The starting design was an 86-residue, three-helix minibinder that lay against a Bacillus thiamine-binding protein domain-containing protein, mostly through its second and third helices.

Target: MAIADVTIIPIGTKTPSVSEYVADVQKILEGYKAAGKIKFQLTPMNTLIEGELSDLFAVIQDIHEAPFHKGLHRVATNIRIDDRRDKETTLESKIKSVSKHLQQ

Starting binder: SYIERRTDREFRRIYRRLLRAGGDVLKAQIDFYDDVDSFYNRIERLARRLARRSRAGRRDYDNLDDMFFRIADYYQAEHWRLLAAA

Structure prediction before any mutation:
């Protein structure tokens, strides 16, 4: 199990509207969640996704492609993956770990 | 550089606005992406104009994407830290 931090930023285009392809991304994420492949949590600046590494790459590829299917021509996607195998991690434990380091 | 400082200032403004946003997380994410796209278009146009005036401007333009997304990543990490603290 790993946790990904993903931001999908459209670059240099006004059409279609941002809301349209973000809604498509949401639908894709919900589909993977309903299939039991991931858990995810939206934040204002990114999306946190938990799952097996192969499922993470699969969903990331799908959500990266969504803007192109809506006619966009350039997307910058920032991906950070935390795959820690020396102990178990979850979205909740990762949030706690980040908070602990910031307080040092 | 001027382009880098301006980019940092704008991301700081966007970030602070998002921290004050309440309610609908999906709407906030849409607003963030829209703000970032709009700003990229403006700063790219400025950097391109400055590239015509000097070698320093050309260097800033050639490095624009690396600089822009590095600053974006910094403010996303700051947002995550505040989210984790809540």
């Amino acid at each position: 199990m790993a946790i990904a931090d993903v931001t999908i930023i459209p670059i240099g285009t006004k059409t279609p509207s941002v809301s349209e392809y973000v809604a498509d991304v949401q639908k894709i994420l919900e589909g993977y969640k309903a299939a039991g492949k991931i858990k995810f949590q939206l934040t204002p600046m990114n999306t946190l996704i938990e799952g097996e590494l192969s499922d993470l790459f699969a969903v990331i590829q799908d959500i990266h492609e969504a803007p192109f299917h809506k006619g966009l021509h350039r997307v910058a996607t920032n991906i950070r993956i935390d795959d820690r195998r020396d102990k178990e991690t979850t979205l909740e434990s990762k949030i706690k770990s980040v908070s602990k380091h910031l307080q040092q | 550089s001027y382009i880098e400082r301006r980019t940092d200032r704008e991301f700081r403004r966007i970030y602070r606005r998002l921290l004050r946003a309440g309610g609908d997380v999906l709407k906030a994410q849409i607003d963030f992406y829209d703000d970032v796209d709009s700003f990229y278009n403006r700063i790219e146009r400025l950097a391109r104009r400055l590239a015509r005036r000097s070698r320093a401007g050309r260097r800033d333009y050639d490095n624009l994407d690396d600089m822009f997304f590095r600053i974006a990543d910094y403010y996303q990490a700051e947002h995550w830290r505040l989210l984790a603290a809540a």

Helix 1 touched the target's P44–M45 loop. Helix 2 ran from target L42 and T43, past V22 and V18, to the loop carrying I11 and G12. Helix 3 crossed the target's strands at D5, T7, A76 and N78.

All structures and binding changes here were predicted by computer, with nothing measured in the lab. Each variant was built on and compared with the best design so far, called the template.

## Variant 1: H79L

H79L, in helix 3, was expected to hurt binding. The histidine had rested against target M45, and with leucine the binder could not be placed reliably. Leucine usually suits a methionine neighbour, so the ring's shape or polarity may have mattered more than hydrophobicity. The starting design remained the template.

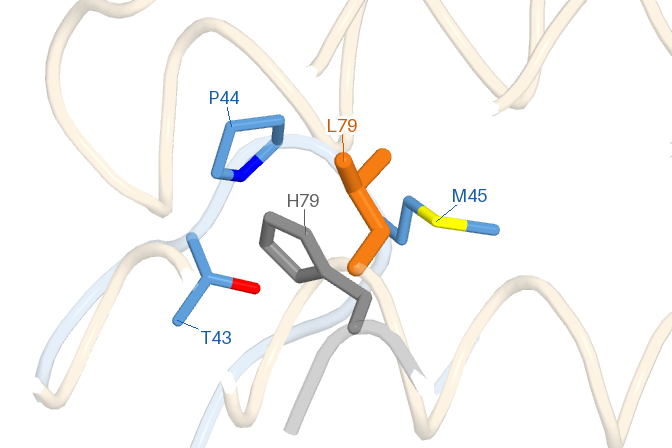
H79L laid onto the earlier pose, with the old side chain gray, the new one orange and target T43, P44 and M45 blue. Dashes in these pictures mark polar contacts in a single prediction; a bond that most other predictions lack is treated as absent in the text.

## Variant 2: I30V and L83F

Together, I30V and L83F were expected to make little difference and were not kept. In helix 2, valine preserved isoleucine's contacts with target S19 and V22. In helix 3, L83 had only grazed target T43, whereas phenylalanine reached I3, L48, K94 and V98. Binder W80 gained target I81, but H79 lost target M45, which may have offset the added packing.

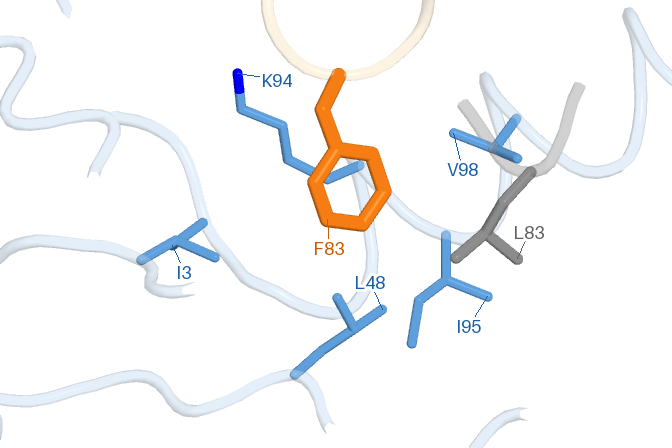
L83F near target I3, L48, K94 and V98, with the old binder laid onto the new pose.

## Variant 3: I30L and D65S

Pairing I30L with D65S was expected to hurt, so the template stood. Leucine altered the branching beside target S19 and V22, while serine removed the helix 3 charge that had paired with target R74. The resulting pose was uncertain, and this variant could not separate the two effects.

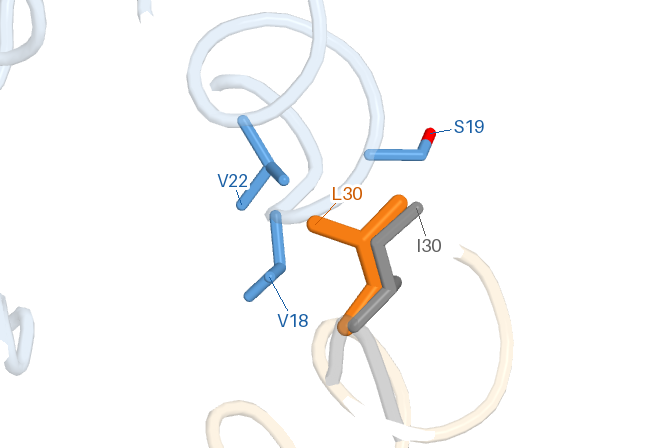
I30L laid onto the earlier pose beside target V18, S19 and V22.

## Variant 4: Y40L and Y75E

Y40L with Y75E was expected to hurt and was dropped. In helix 2, Y40 had packed against target I11 and hydrogen-bonded to R74, a bond leucine's side chain cannot make. Y75E put a charge where helix 3 had brushed target M45. Either could have been costly, but no dependable pose emerged.

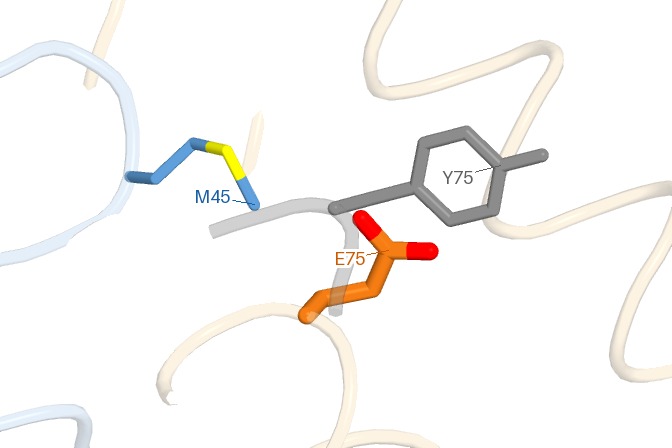
Y75E beside target M45.

## Variant 5: D65L

On its own, D65L was expected to hurt, and the aspartate stayed. It had formed a salt bridge with target R74, which the similarly sized but uncharged leucine could not replace. The new contacts were uncertain, but this single change suggested that the charge pair mattered.

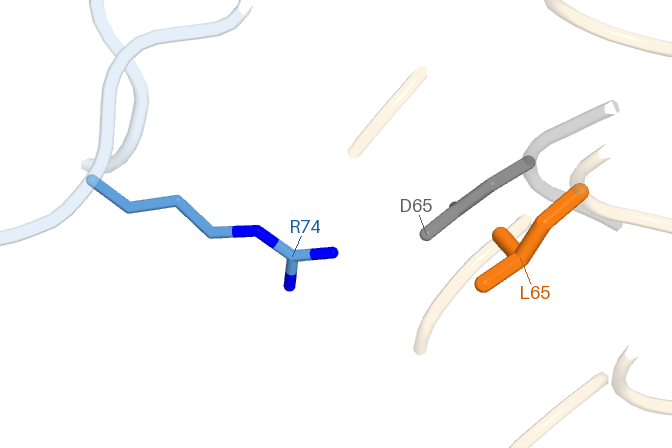
D65L beside target R74.

## Variant 6: V25A

V25A was expected to leave binding about the same and was not adopted. This helix 2 valine had touched target L42 and T43, while the shorter alanine reached only L42. The packing against T43 apparently contributed little.

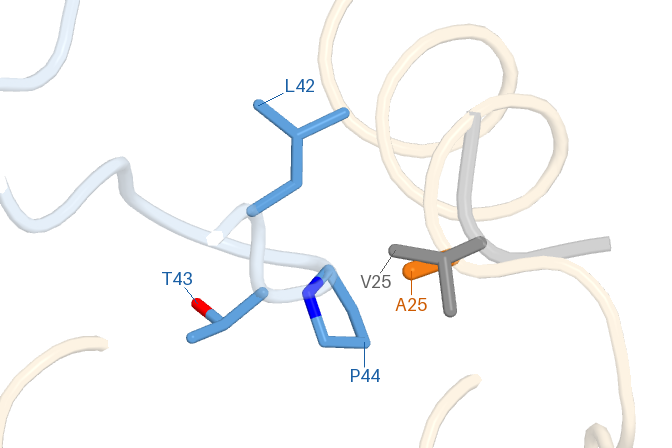
V25A near target L42, T43 and P44.

## Variant 7: I30V and L83V

No clear effect was expected from I30V with L83V, and the template stayed. Both changes shortened hydrophobic side chains, one facing target S19 and V22, the other just reaching T43. The variant's placement was unreliable, so it offered only weak evidence that the trimming was tolerated.

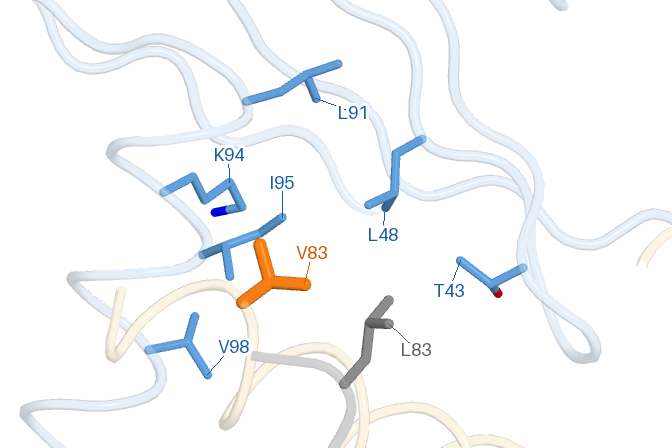
L83V laid onto the earlier pose near target T43, L48, K94 and V98.

## Variant 8: F32W and D34I

The helix 2 changes F32W and D34I were expected to be roughly neutral and were left behind. Tryptophan sat against target M45 as phenylalanine had, and isoleucine took over aspartate's contact with target V18. Binder Y33 gained a hydrogen bond to the backbone of target I8, but the bulkier side chains themselves found no new partners.

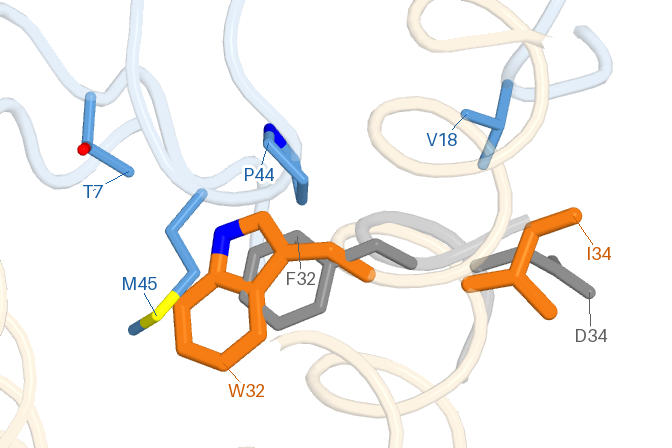
F32W and D34I with target T7, V18, P44 and M45.

## Variant 9: I30M and R81L

Combining I30M and R81L was expected to hurt, and neither was kept. Flexible methionine replaced a branched side chain against target S19 and V22, while R81 in helix 3 had made no consistent target contact. That hinted at position 30, although an indirect effect of losing the arginine remained possible, and the pose was too uncertain to help.

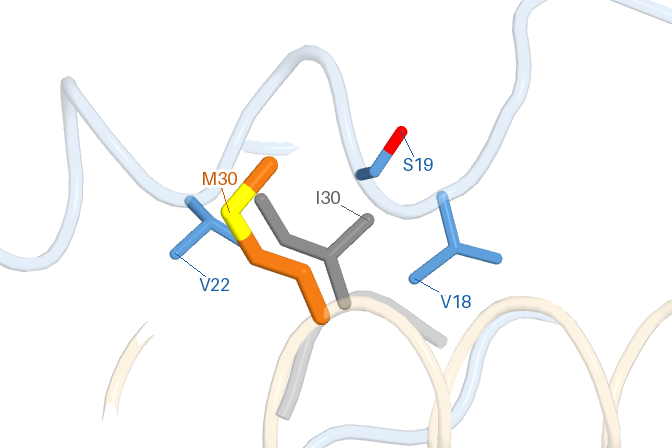
I30M beside target V18, S19 and V22.

## Variant 10: D65N and F69Y

D65N plus F69Y was expected to hurt and was set aside. Asparagine kept aspartate's shape but lacked its charge for target R74. Tyrosine added a hydroxyl to the helix 3 ring lying on nonpolar target I11 and A76. No trustworthy pose resulted, but the outcome matched the other replacements of D65.

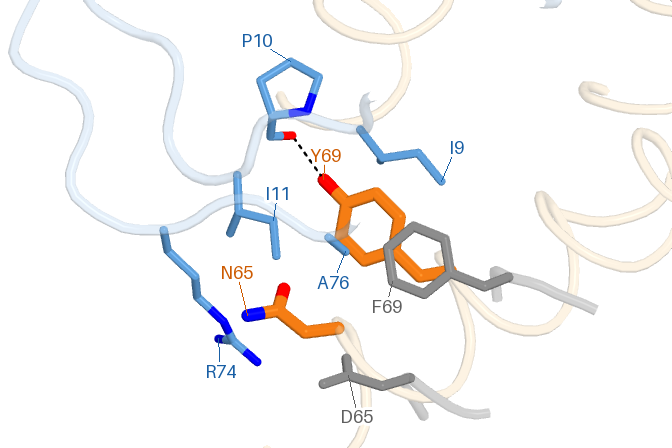
F69Y and D65N near target I9, I11, R74 and A76.

## Variant 11: Y15R and Q76F

Y15R and Q76F together were expected neither to help nor to hurt, leaving the template as it was. In helix 1, arginine gave up most of tyrosine's contact with target M45. In helix 3, phenylalanine exchanged glutamine's contacts with target T7 and M45, including the T7 hydrogen bond, for packing on I9. That helix also gained contacts with target I81, K94 and V98, so gains and losses may have cancelled.

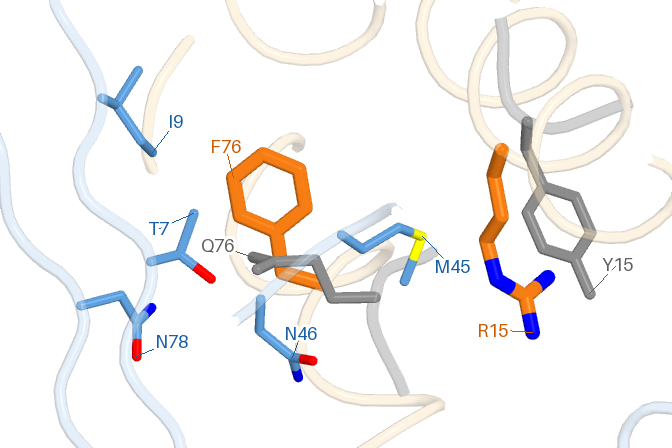
Q76F and Y15R with target T7, I9, M45 and N78.

## Variant 12: D34V

D34V was expected to have little effect and was not retained. Valine kept the contact with target V18 and added T15, while binder Q76 lost target M45. As with isoleucine earlier, a hydrophobic side chain here brought no evident advantage.

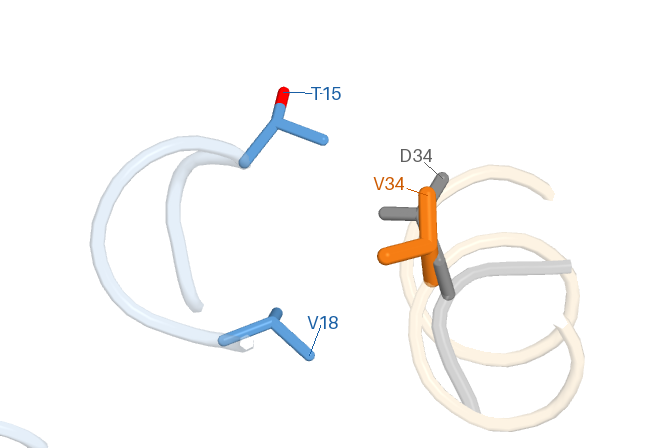
D34V beside target T15 and V18.

## Variant 13: D37S

D37S, in helix 2, was expected to help. Aspartate had hydrogen-bonded to the backbone of target G12, whereas serine bonded to the backbone of P10 and packed against that proline. A small, neutral hydroxyl probably fitted this loop better than a carboxylate, which is costly to withdraw from water. This variant became the template.

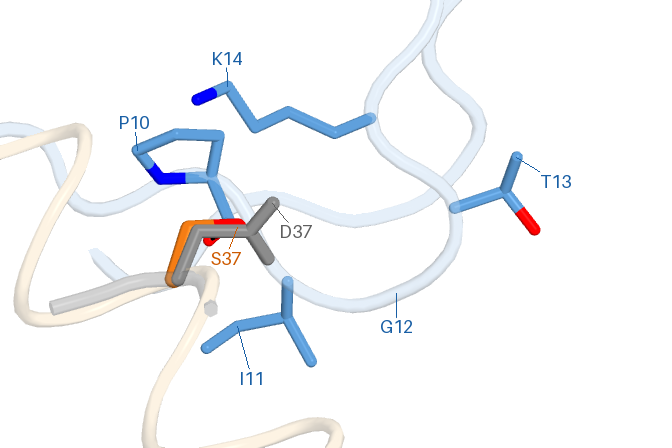
D37S against the target loop from P10 to K14.

## Variant 14: A28F and A77E

A28F with A77E was expected to hurt badly and was discarded. In helix 2, phenylalanine touched target P44 as alanine had. In helix 3, glutamate turned a marginal contact with target R80 into a salt bridge. However, binder Y33 and S37 lost their packing on target I8 and P10, and binder N41 lost its hydrogen bond to the target G12 backbone. One or both larger side chains may have shifted helix 2.

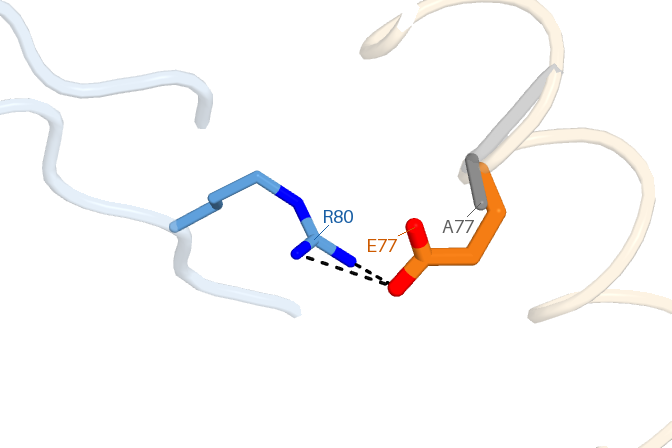
A77E beside target R80.

## Variant 15: Q29S and L82Y

Q29S and L82Y were together expected to hurt severely, so neither went forward. From helix 2, Q29 had hydrogen-bonded to target T47 and the backbone of T43 and N46 while packing on P44. Binder L82 had only skimmed target V98 and H101. Serine was probably too short to sustain glutamine's network, though the paired change and an unresolved pose left that unproven.

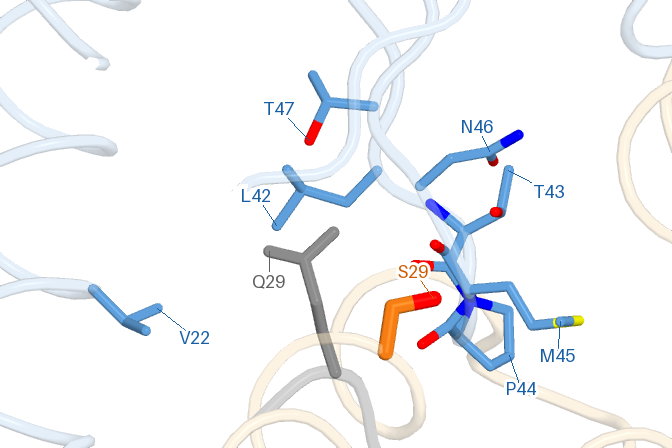
Q29S laid onto the earlier pose near target T43, P44, N46 and T47.

## Variant 16: L18A and Q76L

L18A with Q76L was expected to help greatly. In helix 1, alanine kept target M45 but let go of P44. Leucine at 76 traded a hydrogen bond to target T7 and contact with M45 for packing on T7 and N78, and binder H79 gained target T43. A moderately sized nonpolar side chain may have suited this strand surface, but neither change was tested alone. Both entered the template.

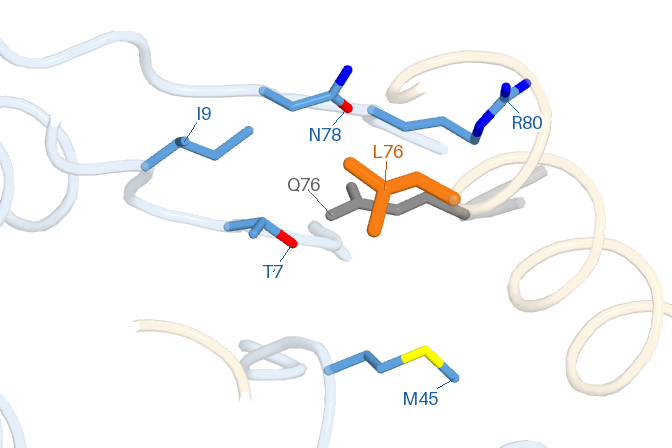
Q76L among target T7, I9, M45 and N78.

## Variant 17: A72L

The single change A72L was expected to help. Alanine had made no lasting target contact, while leucine reached from helix 3 to target I9, plausibly filling a hydrophobic gap. Binder Y40 also gained target G12, although Y33 lost a hydrogen bond to the target I8 backbone. The leucine was carried forward.

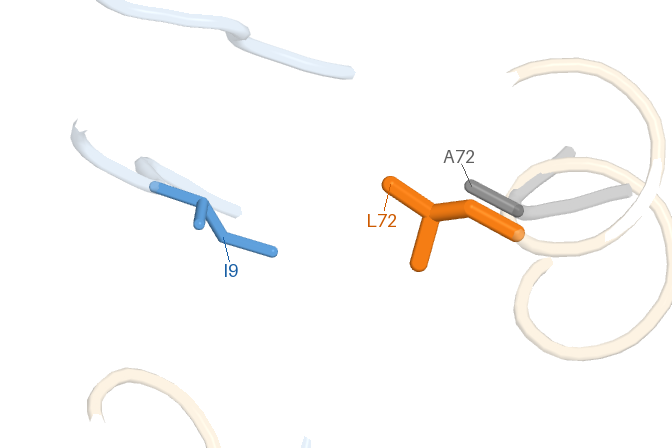
A72L beside target I9.

## Variant 18: N41Y and W80R

Together, N41Y and W80R were expected to help, and both were kept. In helix 2, tyrosine replaced a hydrogen bond to the target T13 backbone with packing on T13 and K14. In helix 3, tryptophan had lain on target D5, R80 and D82. Arginine retained the first two, adding a salt bridge to D5 and a hydrogen bond to target N78, which perhaps outweighed repulsion from the target's own R80.

Elsewhere, binder S37 gained target P16 and L76 gained target M45, while binder L72, H79 and L82 lost interactions with target I9, N46 and H101, respectively. The benefit could not be assigned to either change alone.

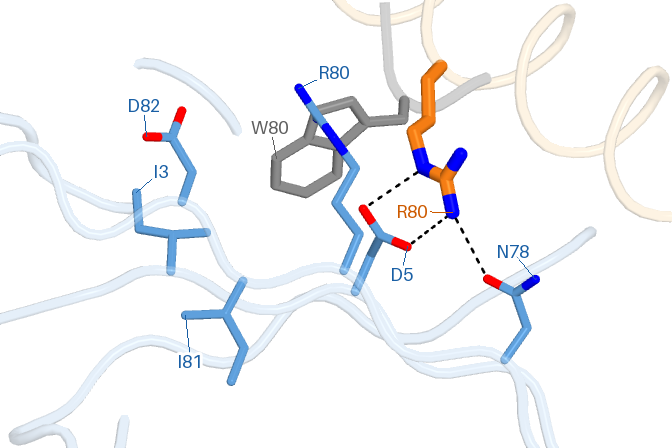
Binder W80R near target D5, N78, R80 and D82.

## The final design and what the target favored

Variant 18 was the best overall. It carried L18A, D37S, N41Y, A72L, Q76L and W80R, had a confidently modelled interface, and was predicted to bind far better than the start.

Final binder: SYIERRTDREFRRIYRRALRAGGDVLKAQIDFYDDVSSFYYRIERLARRLARRSRAGRRDYDNLDDMFFRILDYYLAEHRRLLAAA

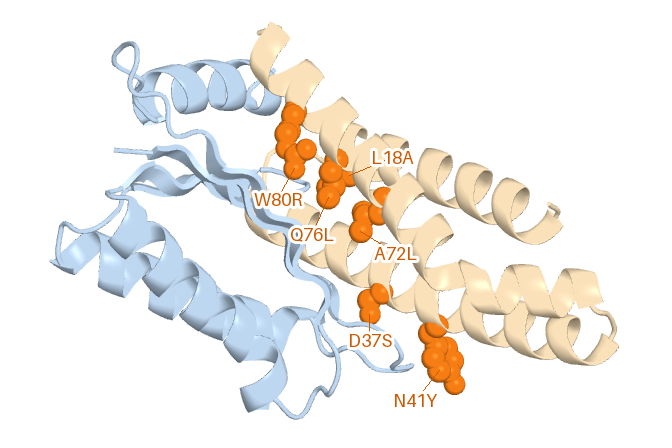
The whole final complex, with the target pale blue, the binder pale orange and side chains that differ from the start as orange spheres.

The predictions favored hydrophobic packing framed by specific polar contacts. On helix 2, I30 and Y33 covered the area around target V18 and V22, glutamine at 29 reached the backbone around target P44, and tyrosine at 40 linked target I11 and R74. Small, neutral serine at 37 suited the target's P10 loop. On helix 3, the predictions favored aspartate at 65 opposite target R74, leucine at 72 and histidine at 79, with F69 covering target I11 and A76. Alanine at 18 with leucine at 76, and tyrosine at 41 with arginine at 80, were supported only as pairs.

The changes tried at binder positions 25, 32, 34 and 83 offered little. The clearest things to avoid were removing the charge at 65 and putting leucine at 79. Paired variants also argued against shortening Q29, replacing Y40 with leucine, using leucine or methionine at 30, and enlarging A28 and A77 together, even when that added a salt bridge.